A proline, its side chain closed into a rigid ring, sat in a loop of the site where a nanobody (VHH) was modelled against a thioesterase domain-containing protein from the grass family, Poaceae. Every structure and outcome here reflects a computed view of the interface, not a laboratory measurement.

Target sequence: MAAKKPSAIDMAELDPVLHGVGFEMQEVSPSLLSGRLPVTERCCQPFKVLHGGVSALVAEGLASMGAHMASGYRRVAGVHLAINHFRSAALGDVVLARAVPVHLGRSTQVWEVKLWKMDPSEEGKKGPQISESRVTLLCNLPVPDNLHHAGDALKKYAAAPATSTPTSKL

Starting nanobody: QLQLVESGGGLVQAGGSLRLSCTASGSVVVMGWFRQGPGKEREFVASINVAVGSTYYADSVKGRFTISRDNAKNTLYLQMNSLKSEDTAVYYCAARALRTVYTGKYHWGKGTRVTVSS

Numbering is sequential along each chain and follows no antibody scheme, and all replacements were in the nanobody. At the start, that proline, target P120, lay against nanobody F44 and Y56, with F44 also reaching target S121. Along a second stretch of the target, A90 to D93, nanobody V29, V30 and V52 supplied packing and N49 supplied hydrogen bonds. Each mutant was compared with its parent, the best design up to that point.

Y106A removed an aromatic ring, late in the nanobody's CDR3 loop, that had only grazed target P120. The modelled interface deteriorated, and the mutant could not be placed on the target with confidence. So marginal a contact did not explain the loss, although the ring may have supported the shape of the loop.

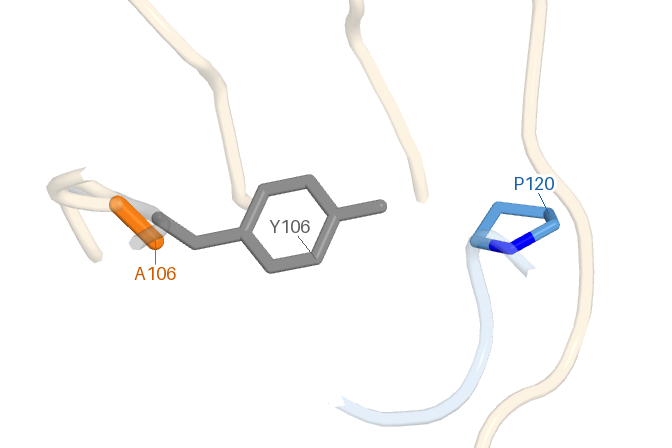
Y106A laid onto the parent's pose near target P120, with the old side chain gray, the new one orange and target residues blue. Here and below, any dashes link polar atoms that lie close in one sampled model; some don't hold up in repeat predictions, and the text doesn't count them.

N49Y replaced the CDR2 asparagine that hydrogen-bonded to target D93 and to the backbone of target L91. The change was computed to be unfavorable. No reliable pose emerged, plausibly because a bulky phenol could not reproduce the geometry of a short amide bridging two partners.

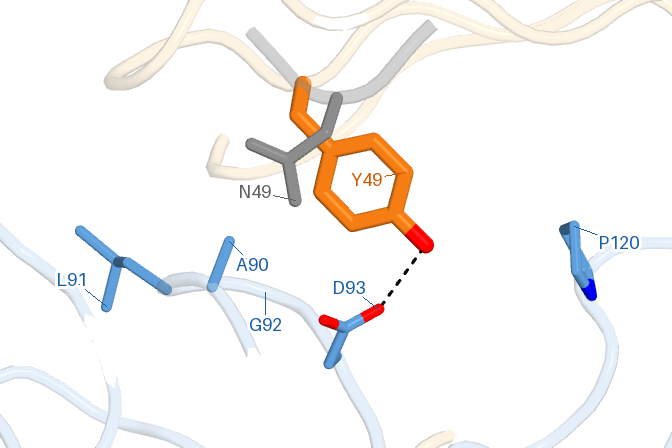
N49Y with target A90, L91, G92, D93 and P120.

S47W enlarged a framework serine, just before CDR2, that had made only glancing contact with target P120. The modelled interface improved, and this mutant became the parent. The tryptophan rested against P120, and the gain probably came from the broad nonpolar face that an indole offers a proline ring.

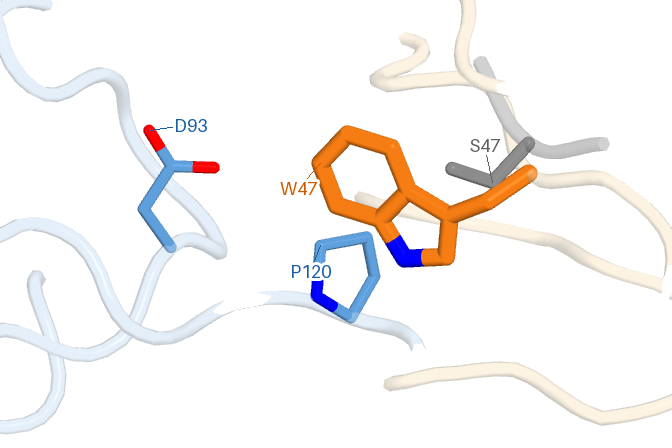
S47W with target D93 and P120.

R96K and V101I were introduced together in CDR3, where the arginine had hydrogen-bonded to the backbone of target G92 and the valine had lain against target T40. The pair was computed to be favorable, and both were carried forward. In a shifted pose, I101 reached target L91 as well as T40, while K96 had no persistent contact and nanobody T103 lost a backbone hydrogen bond to target R36. Added nonpolar packing may have outweighed the lost bonds, but neither replacement was tested alone.

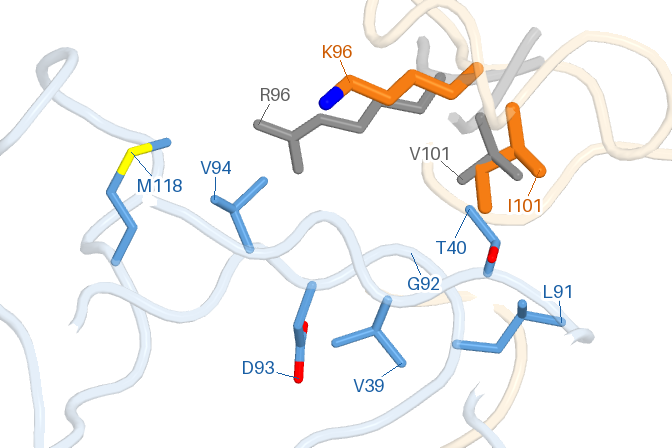
V101I and R96K with target residues including T40, L91 and G92.

In the W47E and K96Y mutant, glutamate replaced the tryptophan on target P120, and tyrosine replaced a lysine with no stable target partner. The modelled interface deteriorated sharply, leaving no dependable pose. Trading an aromatic face for a negative charge near P120 and the acidic target D93 was a likely cause, though K96Y may have contributed.

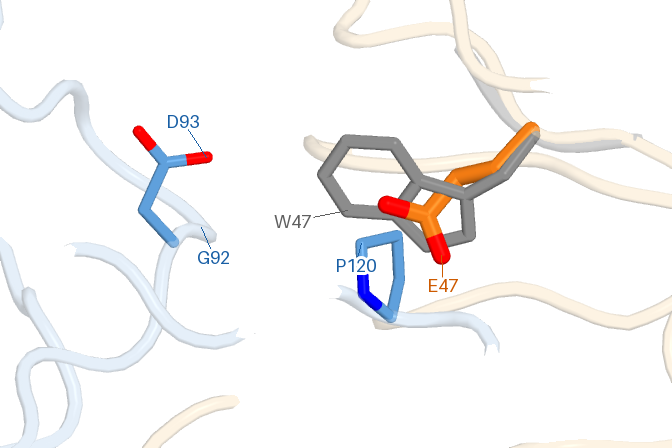
W47E laid onto the parent's pose, with target G92, D93 and P120.

A51L and K96E changed a CDR2 alanine that brushed target K48, along with the same unengaged nanobody lysine. This combination was computed to be strongly unfavorable. The mutant's position on the target was uncertain, so no contacts showed whether the added bulk, the reversed charge or both were responsible.

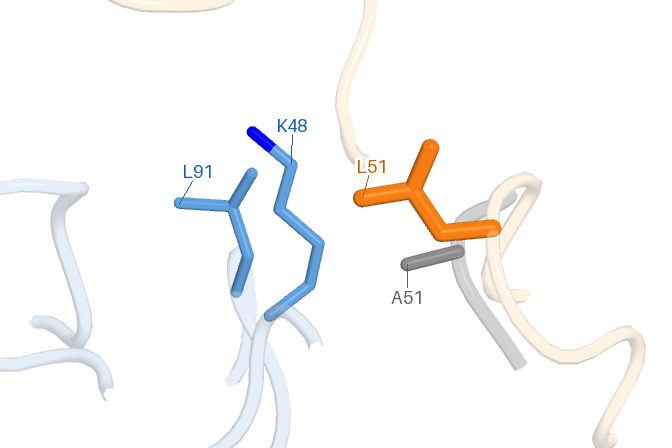
A51L laid onto the parent's pose, with target K48 and L91.

I101N put a polar amide in place of the isoleucine that lay against target T40 and L91. The modelled interface deteriorated. The pose shifted and N101 held no lasting contact, which suggested that this patch needed a nonpolar side chain.

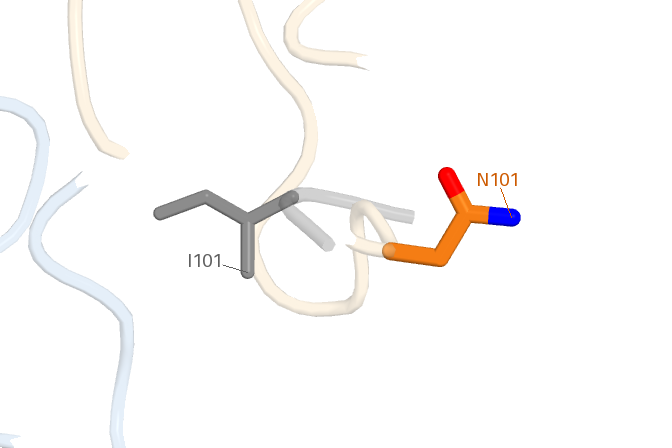
I101N with the parent laid onto the mutant's pose and no target residue near enough to draw.

W47S and N49M returned the tryptophan on target P120 to serine and replaced the asparagine bonded to target L91 and D93. The computed result was highly unfavorable, and no trustworthy pose was found. Serine had already proved inferior at position 47, and the methionine side chain cannot donate hydrogen bonds, so the mutant probably lost support on both stretches of the target.

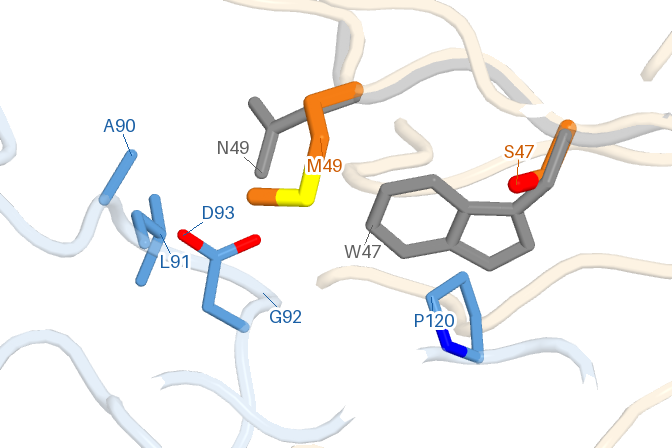
N49M and W47S laid onto the parent's pose, with target A90 to D93 and P120.

A51V added two methyl groups to the alanine that skimmed target K48. The modelled interface improved, and the valine was retained. V51 now packed against K48, probably using the hydrocarbon portion of the lysine side chain as a nonpolar surface.

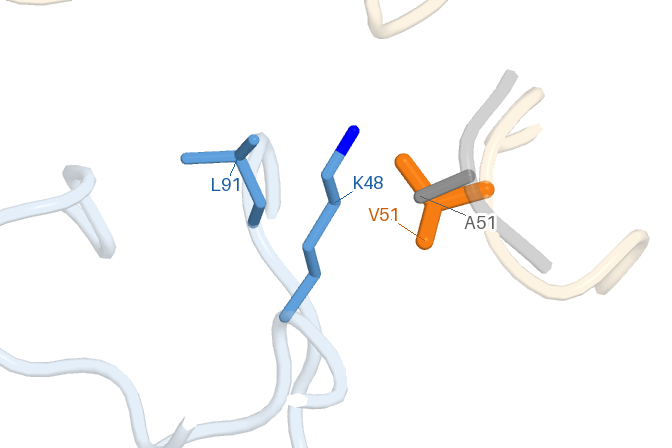
A51V with target K48 and L91.

T55I and T100S altered threonines in CDR2 and CDR3, neither of which had a consistent target contact. Together they were computed to be unfavorable, and the parent stood. Neither new residue engaged the target, although nanobody L98 gained packing with target E41 and L91, and nanobody Y102 with target T40. These contacts did not account for the decline.

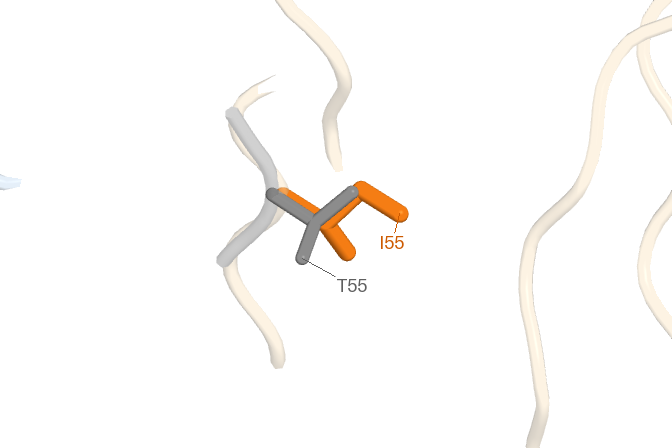
T55I, with no target residue near enough to draw.

A97T and Y102P both fell in CDR3, where the alanine had no regular target partner and the tyrosine only just reached target T40. With these replacements the modelled interface improved, giving a new parent. P102 settled against T40 while T97 remained unengaged. Elsewhere, nanobody L98 picked up target E41 and L91, and I101 met target G92. Proline may have stiffened the loop in a suitable shape, but its contribution could not be separated from that of T97.

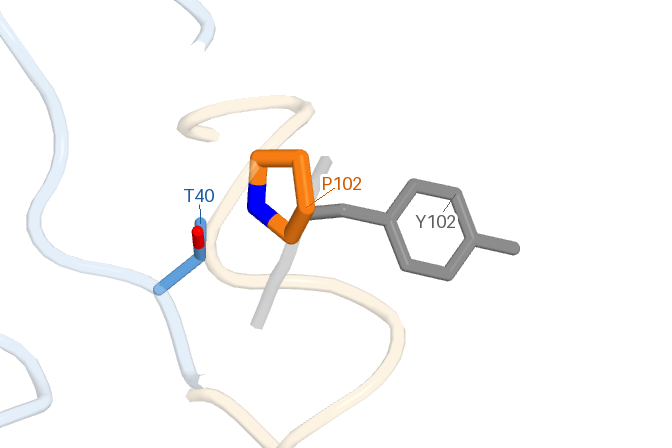
Y102P with target T40.

I101V and P102Y restored the starting residues at positions that now rested on target G92 and T40, respectively. The reversion was computed to be unfavorable. V101 kept G92, and Y102 touched target R42 as well as T40, so no lost partner explained the result. A more flexible loop or a looser fit by the smaller valine was possible.

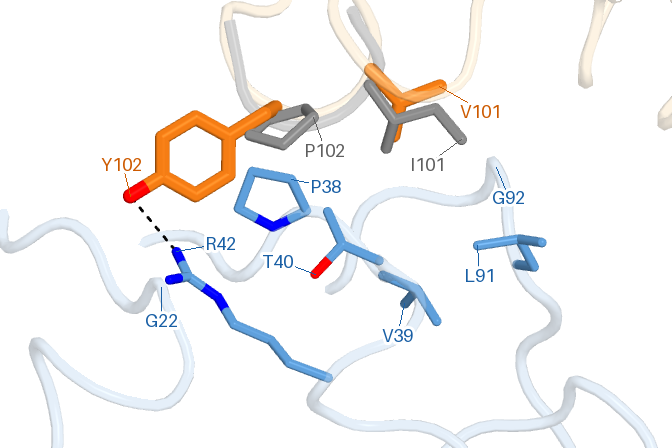
I101V and P102Y with target residues including T40, R42 and G92.

N49Y was next combined with I101L, changing the asparagine bonded to target L91 and D93 and the isoleucine on target G92. The modelled interface deteriorated markedly. Y49 packed against target A90 and D93 and still hydrogen-bonded to D93, but the L91 backbone bond was gone. L101 contacted target P38, G92 and V94. Other packing appeared, including nanobody F34 on target S121, while nanobody Y56 lost target D119 and L98 lost target E41 and L91. The earlier N49Y result pointed toward the missing backbone bond, without excluding an effect of I101L.

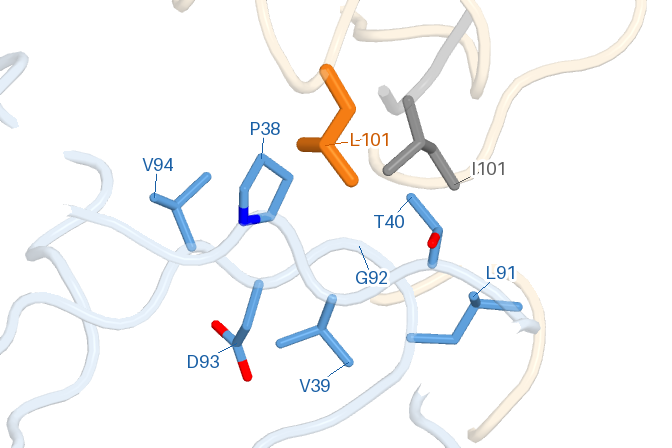
I101L with target residues including P38, G92 and V94.

V51I lengthened the valine that, in this parent, lay against both target K48 and L91. The modelled interface was essentially unchanged, and valine stayed. Isoleucine kept the same partners, its extra carbon apparently adding little.

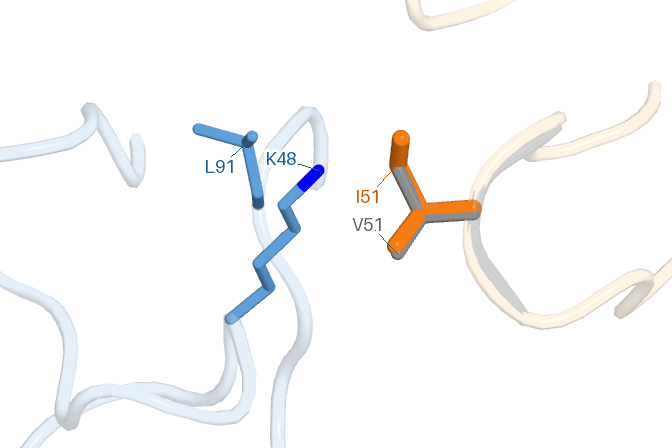
V51I with target K48 and L91.

V51L placed a longer, differently branched side chain at the same contact with target K48 and L91. It was computed to be roughly neutral and was not adopted. Leucine also preserved both contacts. This tolerance cast suspicion on K96E in the earlier A51L and K96E mutant, although the parents differed.

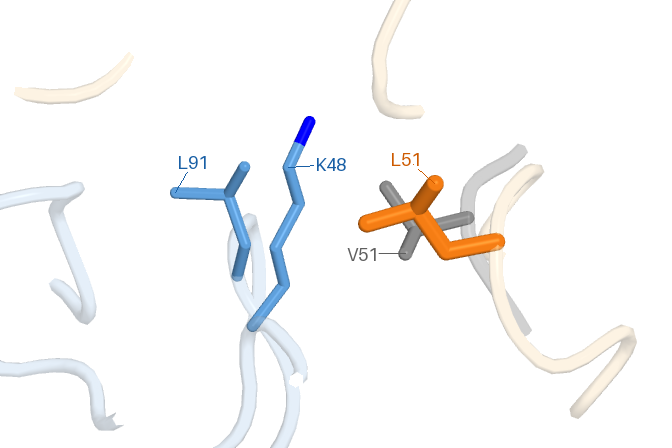
V51L with target K48 and L91.

Y56L exchanged the tyrosine just after CDR2, which covered target D119 and P120, for a smaller aliphatic residue. A large deterioration of the modelled interface followed. L56 held P120 but not D119, and new packing of nanobody P102 on target P38 did not compensate. The flat ring probably spanned this target loop in a way that leucine could not.

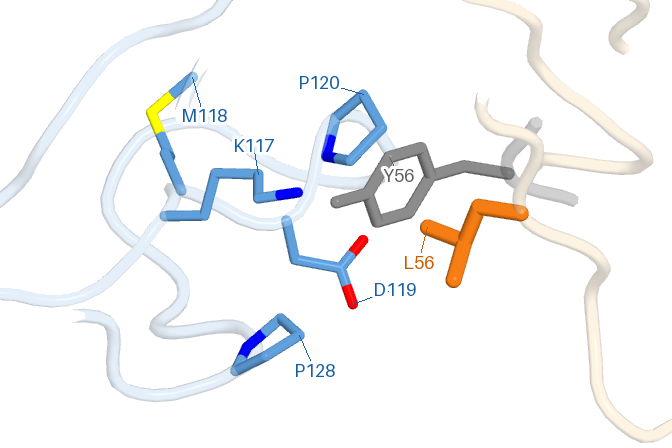
Y56L with target K117, M118, D119, P120 and P128.

N49H substituted an imidazole for the amide that linked target D93 and the L91 backbone. It was computed to be very unfavorable. Like tyrosine, histidine packed against target A90 and D93 and kept the D93 hydrogen bond while losing the one to L91. Nanobody V51 also lost its contact with L91. New hydrogen bonds, from nanobody Y56 to target D119 and from nanobody K96 to the target G92 backbone, did not offset this, suggesting that the fit around L91 mattered more.

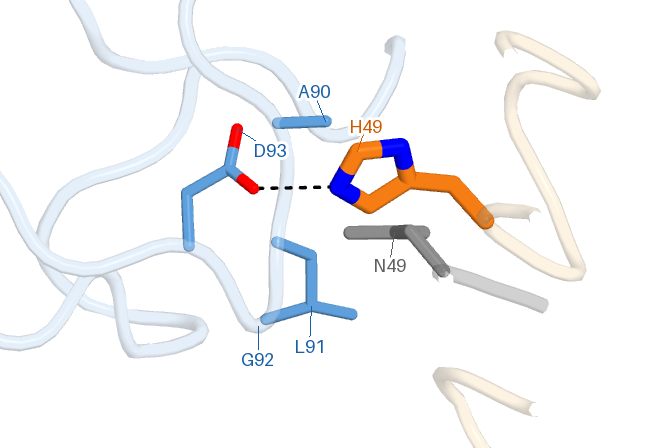
N49H with target A90, L91, G92 and D93.

The best design overall carried S47W, A51V, R96K, A97T, V101I and Y102P. Its interface was predicted with confidence and was computed to be far more favorable than that of the starting nanobody.

Final nanobody: QLQLVESGGGLVQAGGSLRLSCTASGSVVVMGWFRQGPGKEREFVAWINVVVGSTYYADSVKGRFTISRDNAKNTLYLQMNSLKSEDTAVYYCAAKTLRTIPTGKYHWGKGTRVTVSS

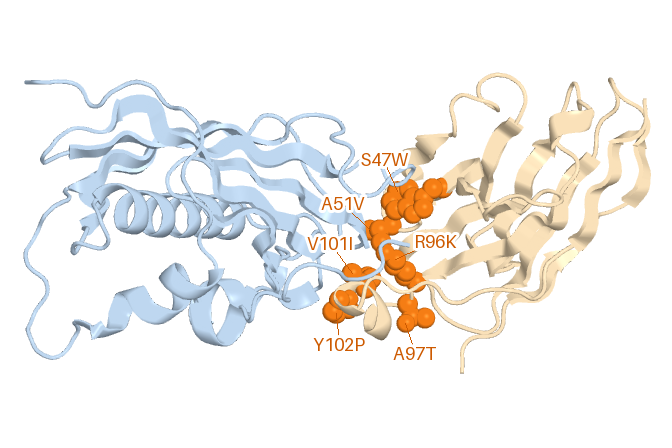
The final complex, with the target pale blue, the nanobody pale orange and side chains that differ from the start as orange spheres.

The predictions favored a binder that set aromatic side chains against target P120, namely F44, W47 and Y56, with the tyrosine extending to target D119. They also favored asparagine at binder position 49, hydrogen-bonded to both target D93 and the L91 backbone, while binder V29, V30 and V52 packed along target A90 to G92. Valine, isoleucine and leucine served about equally at binder position 51, against target K48 and L91. In CDR3, the preferred arrangement placed nonpolar L98 on target E41 and L91, I101 on target G92 and P102 on target T40, though the gains in this loop came only from paired replacements.

The predictions disfavored rings at binder position 49, a polar amide at 101, and loss of the aromatic residues at 47, 56 or 106. Glutamate at 47 or 96 was also suspect, on the evidence of double mutants alone. Extra contacts elsewhere did not rescue mutants that gave up the hydrogen bond to the target L91 backbone.